An antibody Fv and its variants against an alpha fucosidase A-like domain

The starting design is an antibody Fv whose loops sit on an arginine-rich patch of strands and loops in the target, an alpha fucosidase A-like C-terminal domain-containing protein from Actinomycetes. All structures and binding outcomes here are computed predictions, not laboratory measurements.

Target: MLLQSHLGTIDVLPALPGAWEDGSVDGLKARGAFTVGATWRAGDPTEIRLTSAKGGKAVLRHEAFRGEVRVYRDNGRPAGFSTDGDALRLPTRAGVTYRIVPQG

Starting design: VH: QVQLQQSGPRLVRPSQTLSLTCAISGDSIESKNVVWSWIRQSPSRGLEWLGNTSLYYPWKDDYAVSVKSRITVNPDTSRNQFTLQLNSVTPEDTALYYCARVVAIKDWDDNVFDYWGQGTLVTVSS VL: QSALTQPASVSGSPGQSITISCTGTSSDVGNLNGLSWYQQHPDKAPKVLLYEVSKRLSGVSSRFSGSKSGNTASLTISGLQAEDQADYHCSSDAKSNSEVFGGGTKLTVL

In silico complex, binder last:
Amino acid sequence: MLLQSHLGTIDVLPALPGAWEDGSVDGLKARGAFTVGATWRAGDPTEIRLTSAKGGKAVLRHEAFRGEVRVYRDNGRPAGFSTDGDALRLPTRAGVTYRIVPQG
Amino acid sequence: QVQLQQSGPRLVRPSQTLSLTCAISGDSIESKNVVWSWIRQSPSRGLEWLGNTSLYYPWKDDYAVSVKSRITVNPDTSRNQFTLQLNSVTPEDTALYYCARVVAIKDWDDNVFDYWGQGTLVTVSS
Amino acid sequence: QSALTQPASVSGSPGQSITISCTGTSSDVGNLNGLSWYQQHPDKAPKVLLYEVSKRLSGVSSRFSGSKSGNTASLTISGLQAEDQADYHCSSDAKSNSEVFGGGTKLTVL
């Protein structure tokens, strides 16, 4: 299971097996008209991509969000966000893709 | 407090390269969740965003459509500064050039130019 | 021309309120989400006043307020003072560029 989207949140990579190599996925649909992708290395996400079809606030969860995170639009401009524990809250605009970059 | 100090020539001939430097104090060019930018201003076009540089998202430089074939913005981490190069200038590139810092607004999908350099008036003329 | 249209000039007397408009003229700027306002005194760099249409940056007087209706954003300056005489610029994200500015409005305090 690479994405779960229920209870008002988007759980990113909730069930990675312990010995995962590098990988990536795109096109995972989530509630709120979000499309999610992720790239990971040794089980840790290095980038999470979120496309917002209709705007609205997205709430994503992963243990990596307890650490330092950067968020950018796909054009490289910084995007505002907040974190609370393993939850990352991202206000989104329609038609915009965001890149969420955990810093380890 | 953050300060951006610009330097560079004030007169450039047509077809040459315009080069400007923006030195940063009170912050680091490697600062998280910020981007460094060049903007210019002219009476005919007003304020015009030119481009950004970011050390942490280096897969793509981001430049204005009107200049993307002629512009380069380069960071210099050793000197805590960044540069603008604009090739093949014409008199239409005559403008007051600013560097600026771009910061994200927490809890909003928005960002602003919160610190600006003092401006450099560059005249392109033979 | 810019995808954001502003009047070239406005004027007002001390103590009055004035409003400066910023109108999106194409789909490139959408519904002006994330619209910002900058103040620029002569020979000075612009200074950000408002972001996200109506939110004031720290240290900005409550005399500056913003609103949006449809594709037009407005900056209102109440209690006009001599030091408010400056150029005012709106800016927004655009589809074609990461940032687009309006043409600017010169405010004269009479």
């Amino acid at each position: 299971m690479l994405l779960q989207s229920h209870l008002g949140t988007i759980d990113v990579l909730p069930a990675l097996p312990g010995a995962w190599e590098d990988g990536s996925v795109d096109g995972l649909k989530a509630r709120g008209a979000f499309t999610v992708g992720a790239t990971w290395r040794a089980g840790d996400p290095t980038e999470i991509r979120l496309t917002s079809a209709k705007g609205g606030k997205a709430v994503l969860r992963h243990e990596a969000f307890r650490g330092e995170v950067r968020v950018y639009r796909d054009n490289g401009r910084p995007a505002g966000f907040s974190t609370d524990g393993d939850a990352l809250r991202l206000p989104t605009r329609a038609g915009v893709t965001y890149r969420i970059v955990p810093q380890g | 407090q953050v300060q951006l100090q610009q330097s560079g020539p004030r007169l450039v001939r047509p077809s040459q390269t315009l080069s400007l430097t923006c030195a940063i104090s009170g912050d680091s060019i490697e600062s998280k969740n910020v981007v460094w930018s060049w903007i210019r201003q002219s009476p005919s076009r007003g304020l015009e965003w030119l481009g950004n540089t970011s050390l942490y998202y280096p897969w793509k430089d981001d430049y204005a459509v009107s200049v993307k074939s002629r512009i380069t913005v380069n960071p210099d981490t050793s000197r805590n500064q960044f540069t603008l190069q604009l090739n093949s200038v014409t008199p239409e590139d005559t403008a007051l050039y600013y560097c600026a810092r771009v910061v994200a607004i927490k809890d909003w999908d928005d960002n602003v130019f919160d610190y600006w350099g003092q401006g450099t008036l560059v005249t392109v003329s033979s | 021309q810019s995808a954001l249209t502003q009047p070239a000039s406005v004027s007002g007397s001390p103590g009055q309120s004035i409003t400066i408009s910023c109108t999106g003229t194409s789909s490139d700027v959408g519904n002006l989400n994330g619209l910002s306002w900058y103040q620029q005194h002569p020979d000075k760099a612009p200074k950000v006043l408002l972001y996200e249409v109506s939110k004031r940056l720290s240290g900005v007087s409550s005399r500056f307020s913003g609103s949006k209706s449809g594709n037009t954003a407005s900056l209102t300056i109440s209690g006009l003072q001599a030091e408010d005489q400056a150029d005012y610029h709106c800016s927004s994200d655009a589809k074609s560029n990461s940032e687009v500015f309006g043409g600017g409005t010169k405010l004269t305090v009479l």

Binder residues carry H: for the heavy chain or L: for the light chain, and target residues have no prefix. Numbering is sequential along each chain.

H:Val35, H:Val102 and H:Ala104 gather around target Pro78. Nearby, H:Asp109 and L:Asp93 form salt bridges with Arg73 and Arg93, L:Glu52 with Arg93, and L:Glu99 with Arg77. CDR-H3 also hydrogen-bonds to Gly80 and Ser82, while CDR-H1 meets Glu68 and Arg70.

1. Q: What does H:p.Asn52Gln in CDR-H2 do? A: Predicted affinity is about the same, so the starting design stays. The asparagine only grazes Arg77, whereas the longer glutamine rests against it and hydrogen-bonds to both Arg77 and the Asn75 backbone. Packing of H:Tyr57 on Arg99 and H:Val102 on Pro78 is lost, which may cancel the gain.

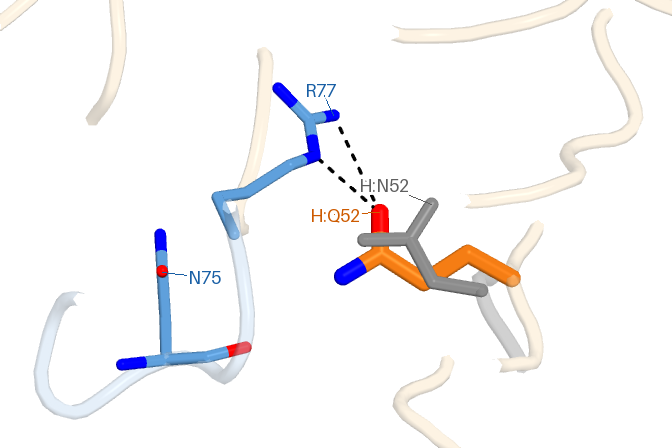
H:p.Asn52Gln is shown with the old side chain in gray, the new one in orange, and target Asn75 and Arg77 in blue. Throughout, dashed lines are the polar contacts of just the one model drawn; the text counts only contacts that most of the models share.

2. Q: How does H:p.Val35Leu in CDR-H1 fare? A: This mutant has lower predicted affinity and is set aside. Valine lies against Pro78, but with leucine no reliable pose emerges. Both are hydrophobic, so the likely difficulty is fitting a longer, differently branched side chain beside the proline.

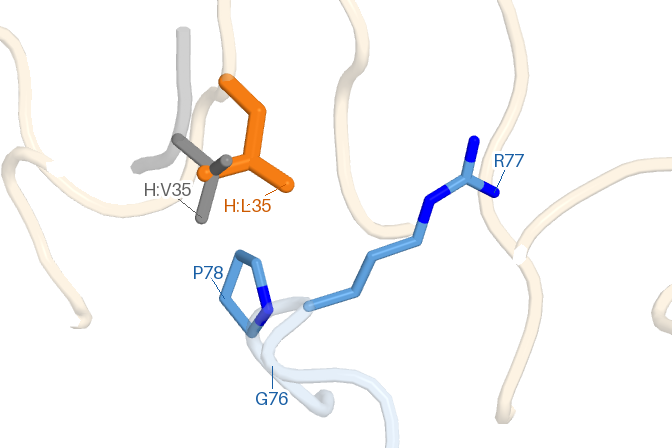
H:p.Val35Leu appears with target Gly76, Arg77 and Pro78.

3. Q: What follows from H:p.Tyr57Phe in CDR-H2? A: Predicted affinity is essentially unchanged, and tyrosine stays. Tyrosine hydrogen-bonds to Arg99 and packs against Arg99 and Val101. Phenylalanine, lacking the hydroxyl, lies against Tyr72, Gly76 and Arg99, and this packing may make up for the missing bond.

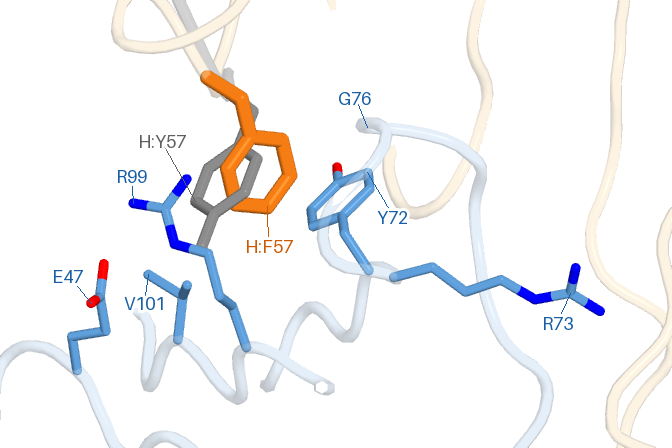
H:p.Tyr57Phe is drawn with target Tyr72, Gly76, Arg99 and Val101.

4. Q: What happens with H:p.Ile105Thr/H:p.Asp107Lys in CDR-H3? A: Predicted affinity is lower, and neither substitution is kept. Beforehand, H:Ile105 just brushes Gly80 and H:Asp107 hydrogen-bonds to Ser82; the mutant cannot be placed with confidence. Reversing the charge could disrupt that bond, but the substitutions' effects cannot be separated here.

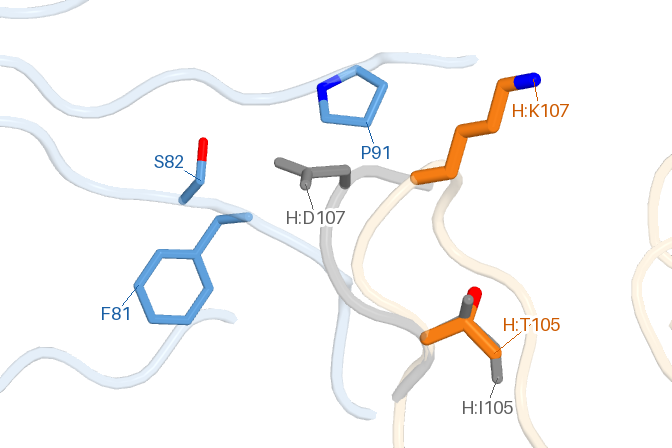
H:p.Ile105Thr/H:p.Asp107Lys is shown with target Phe81, Ser82 and Pro91.

5. Q: How does H:p.Lys32Asn/H:p.Tyr57Phe, spanning CDR-H1 and CDR-H2, compare? A: It leaves predicted affinity about level and is not carried forward. H:Lys32 lies against Glu68 and Arg70, forming a salt bridge with the former. Asparagine still touches Glu68 but trades the bridge for a hydrogen bond to Arg70, apparently an even exchange. The phenylalanine again meets Tyr72, Gly76 and Arg99.

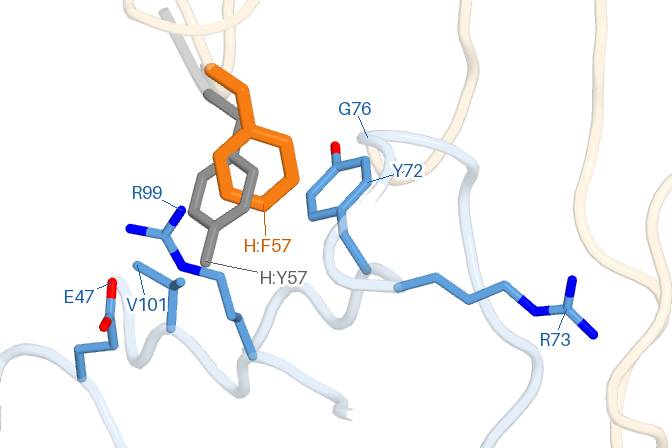
The H:p.Tyr57Phe substitution appears with target Tyr72, Gly76, Arg99 and Val101.

6. Q: What does H:p.Lys32Ala in CDR-H1 do? A: Predicted affinity is higher, making this the best design so far. Alanine keeps the packing against Glu68 and Arg70 without the salt bridge. That bridge seems dispensable, and since asparagine brings no gain in its paired mutant, small size may matter more than simply removing a positive charge near Arg70.

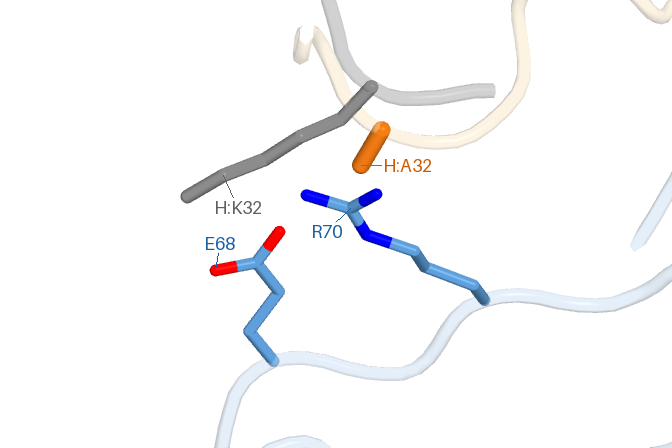
H:p.Lys32Ala is drawn with target Glu68 and Arg70.

7. Q: With H:Ala32 in place, what comes of H:p.Val102Ala/H:p.Asp107Ser in CDR-H3? A: Predicted affinity is far lower, and the pair is dropped. The valine rests on Pro78 and the aspartate bonds to Ser82, while the mutant has no dependable pose. Shortening both side chains may loosen the loop's hold, though neither can be blamed alone.

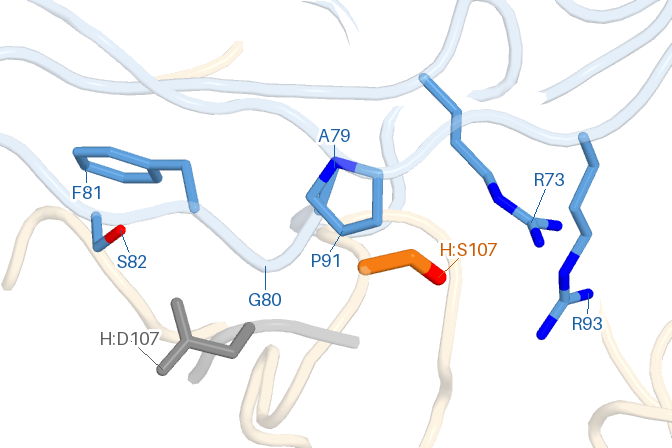
H:p.Asp107Ser, laid onto the earlier design's pose, is shown with target Gly80, Phe81 and Ser82.

8. Q: How does H:p.Val35Leu/H:p.Tyr56Glu, in CDR-H1 and CDR-H2, fare? A: The mutant is rejected, with much lower predicted affinity. In the best design so far, H:Val35 contacts Pro78 and H:Tyr56 contacts Tyr72; where their replacements sit is uncertain. Leucine is already unfavorable alone in the starting design, and exchanging an aromatic ring for a carboxylate may add to the cost.

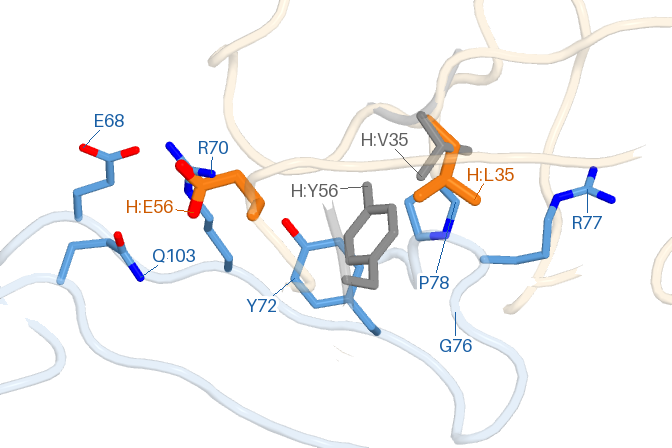
H:p.Val35Leu/H:p.Tyr56Glu is overlaid on the earlier design's pose with target Arg70, Tyr72 and Pro78.

9. Q: What is the effect of H:p.Asp110His/L:p.Asp93Tyr, in CDR-H3 and CDR-L3? A: Predicted affinity is far lower, so both aspartates stay. L:Asp93 forms salt bridges with target Arg73 and Arg93, and H:Asp110 lightly touches Arg93. The mutant yields no trustworthy pose. Removing negative charge opposite these arginines is a plausible cause, as is the added bulk.

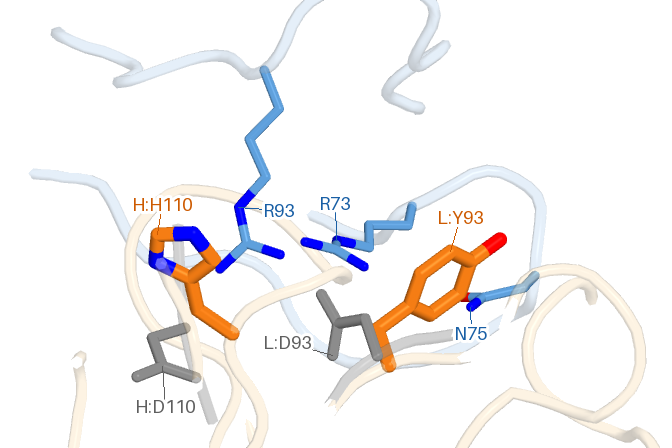
H:p.Asp110His/L:p.Asp93Tyr is laid onto the earlier design's pose with target Arg73, Asn75 and Arg93.

10. Q: What happens with H:p.Asn52Arg in CDR-H2? A: It gives lower predicted affinity and is not kept. Where asparagine skims Arg77, arginine bonds to the Asn75 backbone and lies against Gly76. H:Val35 gains contact with Tyr72, but L:Ser98 loses its packing and backbone hydrogen bond to Arg77. Because neutral glutamine is tolerated here, a larger, positive group near Arg77 may be the problem.

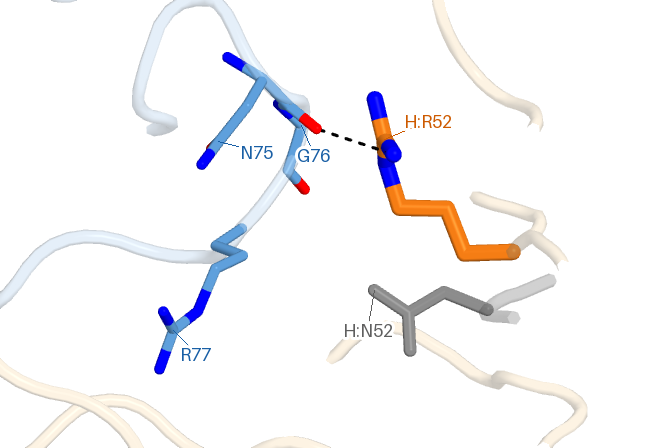
H:p.Asn52Arg appears with target Asn75, Gly76 and Arg77.

11. Q: What follows from H:p.Asp107Leu in CDR-H3? A: Predicted affinity is much lower, and aspartate is retained. Leucine's side chain cannot make the hydrogen bond to Ser82, and the mutant's placement is unresolved. This substitution isolates the position, suggesting that losing the aspartate also contributes in the lysine and serine mutants.

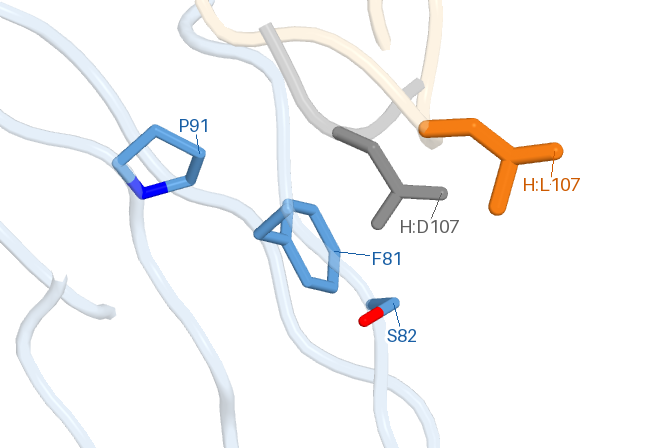
H:p.Asp107Leu is drawn with target Phe81, Ser82 and Pro91.

12. Q: How does H:p.Glu30Asp/H:p.Asn33Tyr in CDR-H1 compare? A: Its predicted affinity is lower, so it is set aside. Either acid at H:30 bonds to Arg70 through its backbone. Tyrosine preserves the contact that H:Asn33 makes with Phe81 but not its hydrogen bonds to the Val69 and Val71 backbone, and H:Trp108 loses its backbone bond with Gly80. The bulky ring may disturb the fit, although it is not tested alone.

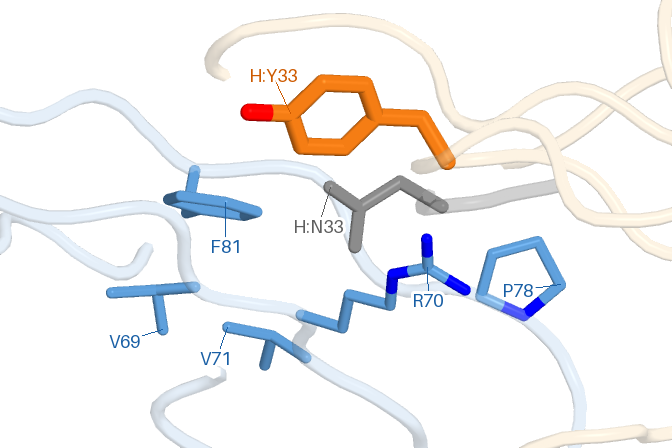
H:p.Asn33Tyr is shown with target Val69, Arg70, Val71 and Phe81.

13. Q: What comes of H:p.Trp108Arg/H:p.Asn111Ala in CDR-H3? A: Predicted affinity is far higher, and both join H:Ala32 in the best design so far. Arginine keeps the tryptophan's backbone bond with Gly80. Alanine only grazes Arg77 and Pro78, giving up the asparagine's hydrogen bonds to Arg77 and the Pro78 backbone. Meanwhile H:Asp110 gains a salt bridge with Arg77, H:Asp107 a backbone bond with Phe81, and L:Asp93 packing against Arg73. H:Asn33 loses its bonds to Val69 and Val71, and L:Glu52 its bridge to Arg93. The loop may be settling into a better arrangement, but neither substitution can take sole credit.

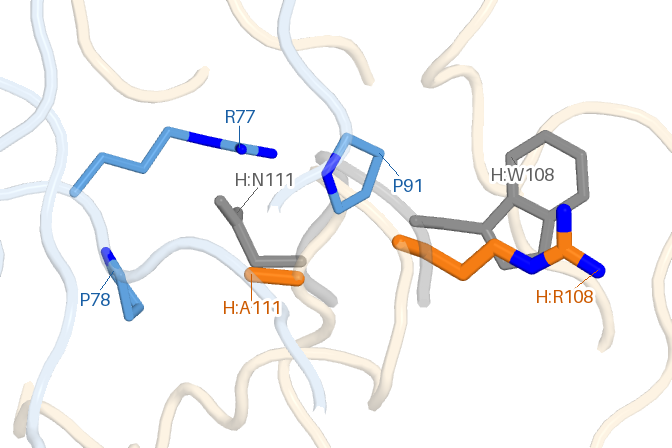
H:p.Trp108Arg/H:p.Asn111Ala appears with target Arg77, Pro78 and Pro91.

14. Q: What does H:p.Ala104Gly in CDR-H3 do? A: This mutant has far lower predicted affinity, so alanine stays. Alanine fits against Pro78 and Ala79, whereas glycine scarcely reaches Pro78 and Gly80. H:Ala111 and L:Asp93 gain contacts with Arg77, but the backbone bonds from H:Asp107 to Phe81 and L:Ser98 to Arg77 disappear, as does packing of H:Asp62 against Asn75. The methyl group probably both fills space and steadies the loop.

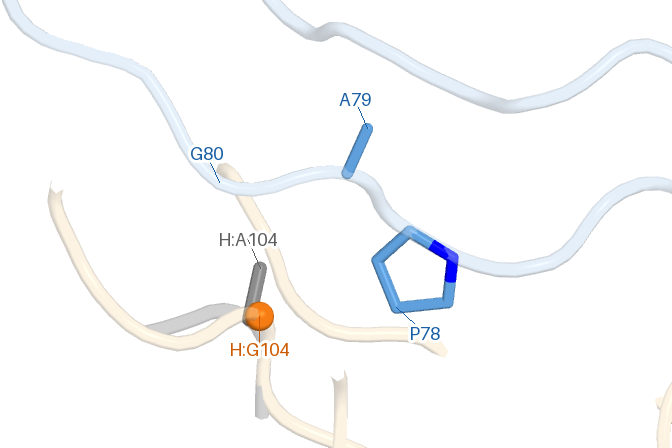
H:p.Ala104Gly is drawn with target Pro78, Ala79 and Gly80.

15. Q: How does H:p.Val102Phe in CDR-H3 fare? A: Predicted affinity is higher, and the substitution is kept. Valine here contacts Pro78, while phenylalanine reaches Arg77 as well. Framework residue H:Asp62 gains contact with Gly76, although H:Asp109 loses its salt bridge with Arg93 and L:Ser98 its hydrogen bond to Asn75. The ring's broader packing seems to outweigh those losses.

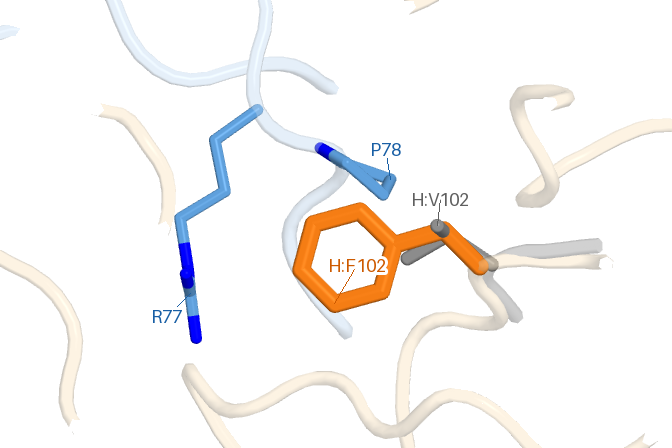
H:p.Val102Phe is shown with target Arg77 and Pro78.

The best design overall carries H:p.Lys32Ala/H:p.Val102Phe/H:p.Trp108Arg/H:p.Asn111Ala. Its predicted affinity is far higher than the starting design's, and its interface is modelled with confidence.

Final design: VH: QVQLQQSGPRLVRPSQTLSLTCAISGDSIESANVVWSWIRQSPSRGLEWLGNTSLYYPWKDDYAVSVKSRITVNPDTSRNQFTLQLNSVTPEDTALYYCARFVAIKDRDDAVFDYWGQGTLVTVSS VL: QSALTQPASVSGSPGQSITISCTGTSSDVGNLNGLSWYQQHPDKAPKVLLYEVSKRLSGVSSRFSGSKSGNTASLTISGLQAEDQADYHCSSDAKSNSEVFGGGTKLTVL

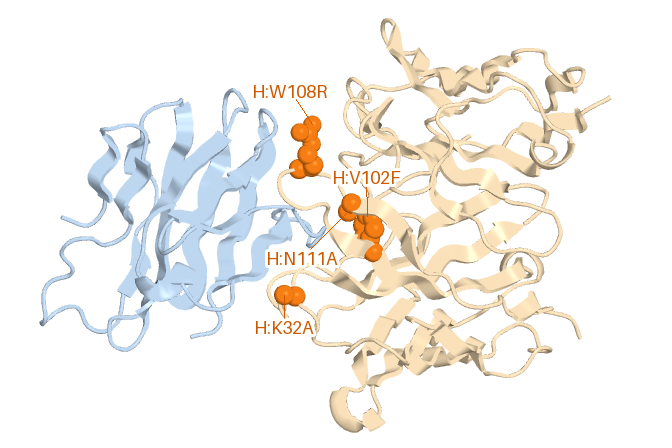
The whole final complex shows the target in pale blue, the binder in pale orange, and side chains that differ from the start as orange spheres.

For this target, the predictions favor a fitted hydrophobic group around Pro78: valine at H:35, alanine at H:104 and phenylalanine at H:102. They also favor acids facing the arginines, with H:Asp109 and L:Asp93 at Arg73, H:Asp110 and L:Glu99 at Arg77, and L:Glu52 and L:Asp93 at Arg93. Aspartate is preferred at H:107, where it bonds to Ser82 beside the backbone pairing of CDR-H3 with Gly80 and Phe81. Alanine suits H:32, H:Arg108 and H:Ala111 are favored as a pair, and H:57 accepts tyrosine or phenylalanine.

The predictions argue against leucine at H:35, arginine at H:52, glycine at H:104 and replacing H:Asp107. On the evidence of paired substitutions only, they also disfavor tyrosine at H:33, glutamate at H:56, and removing the acids at H:110 and L:93.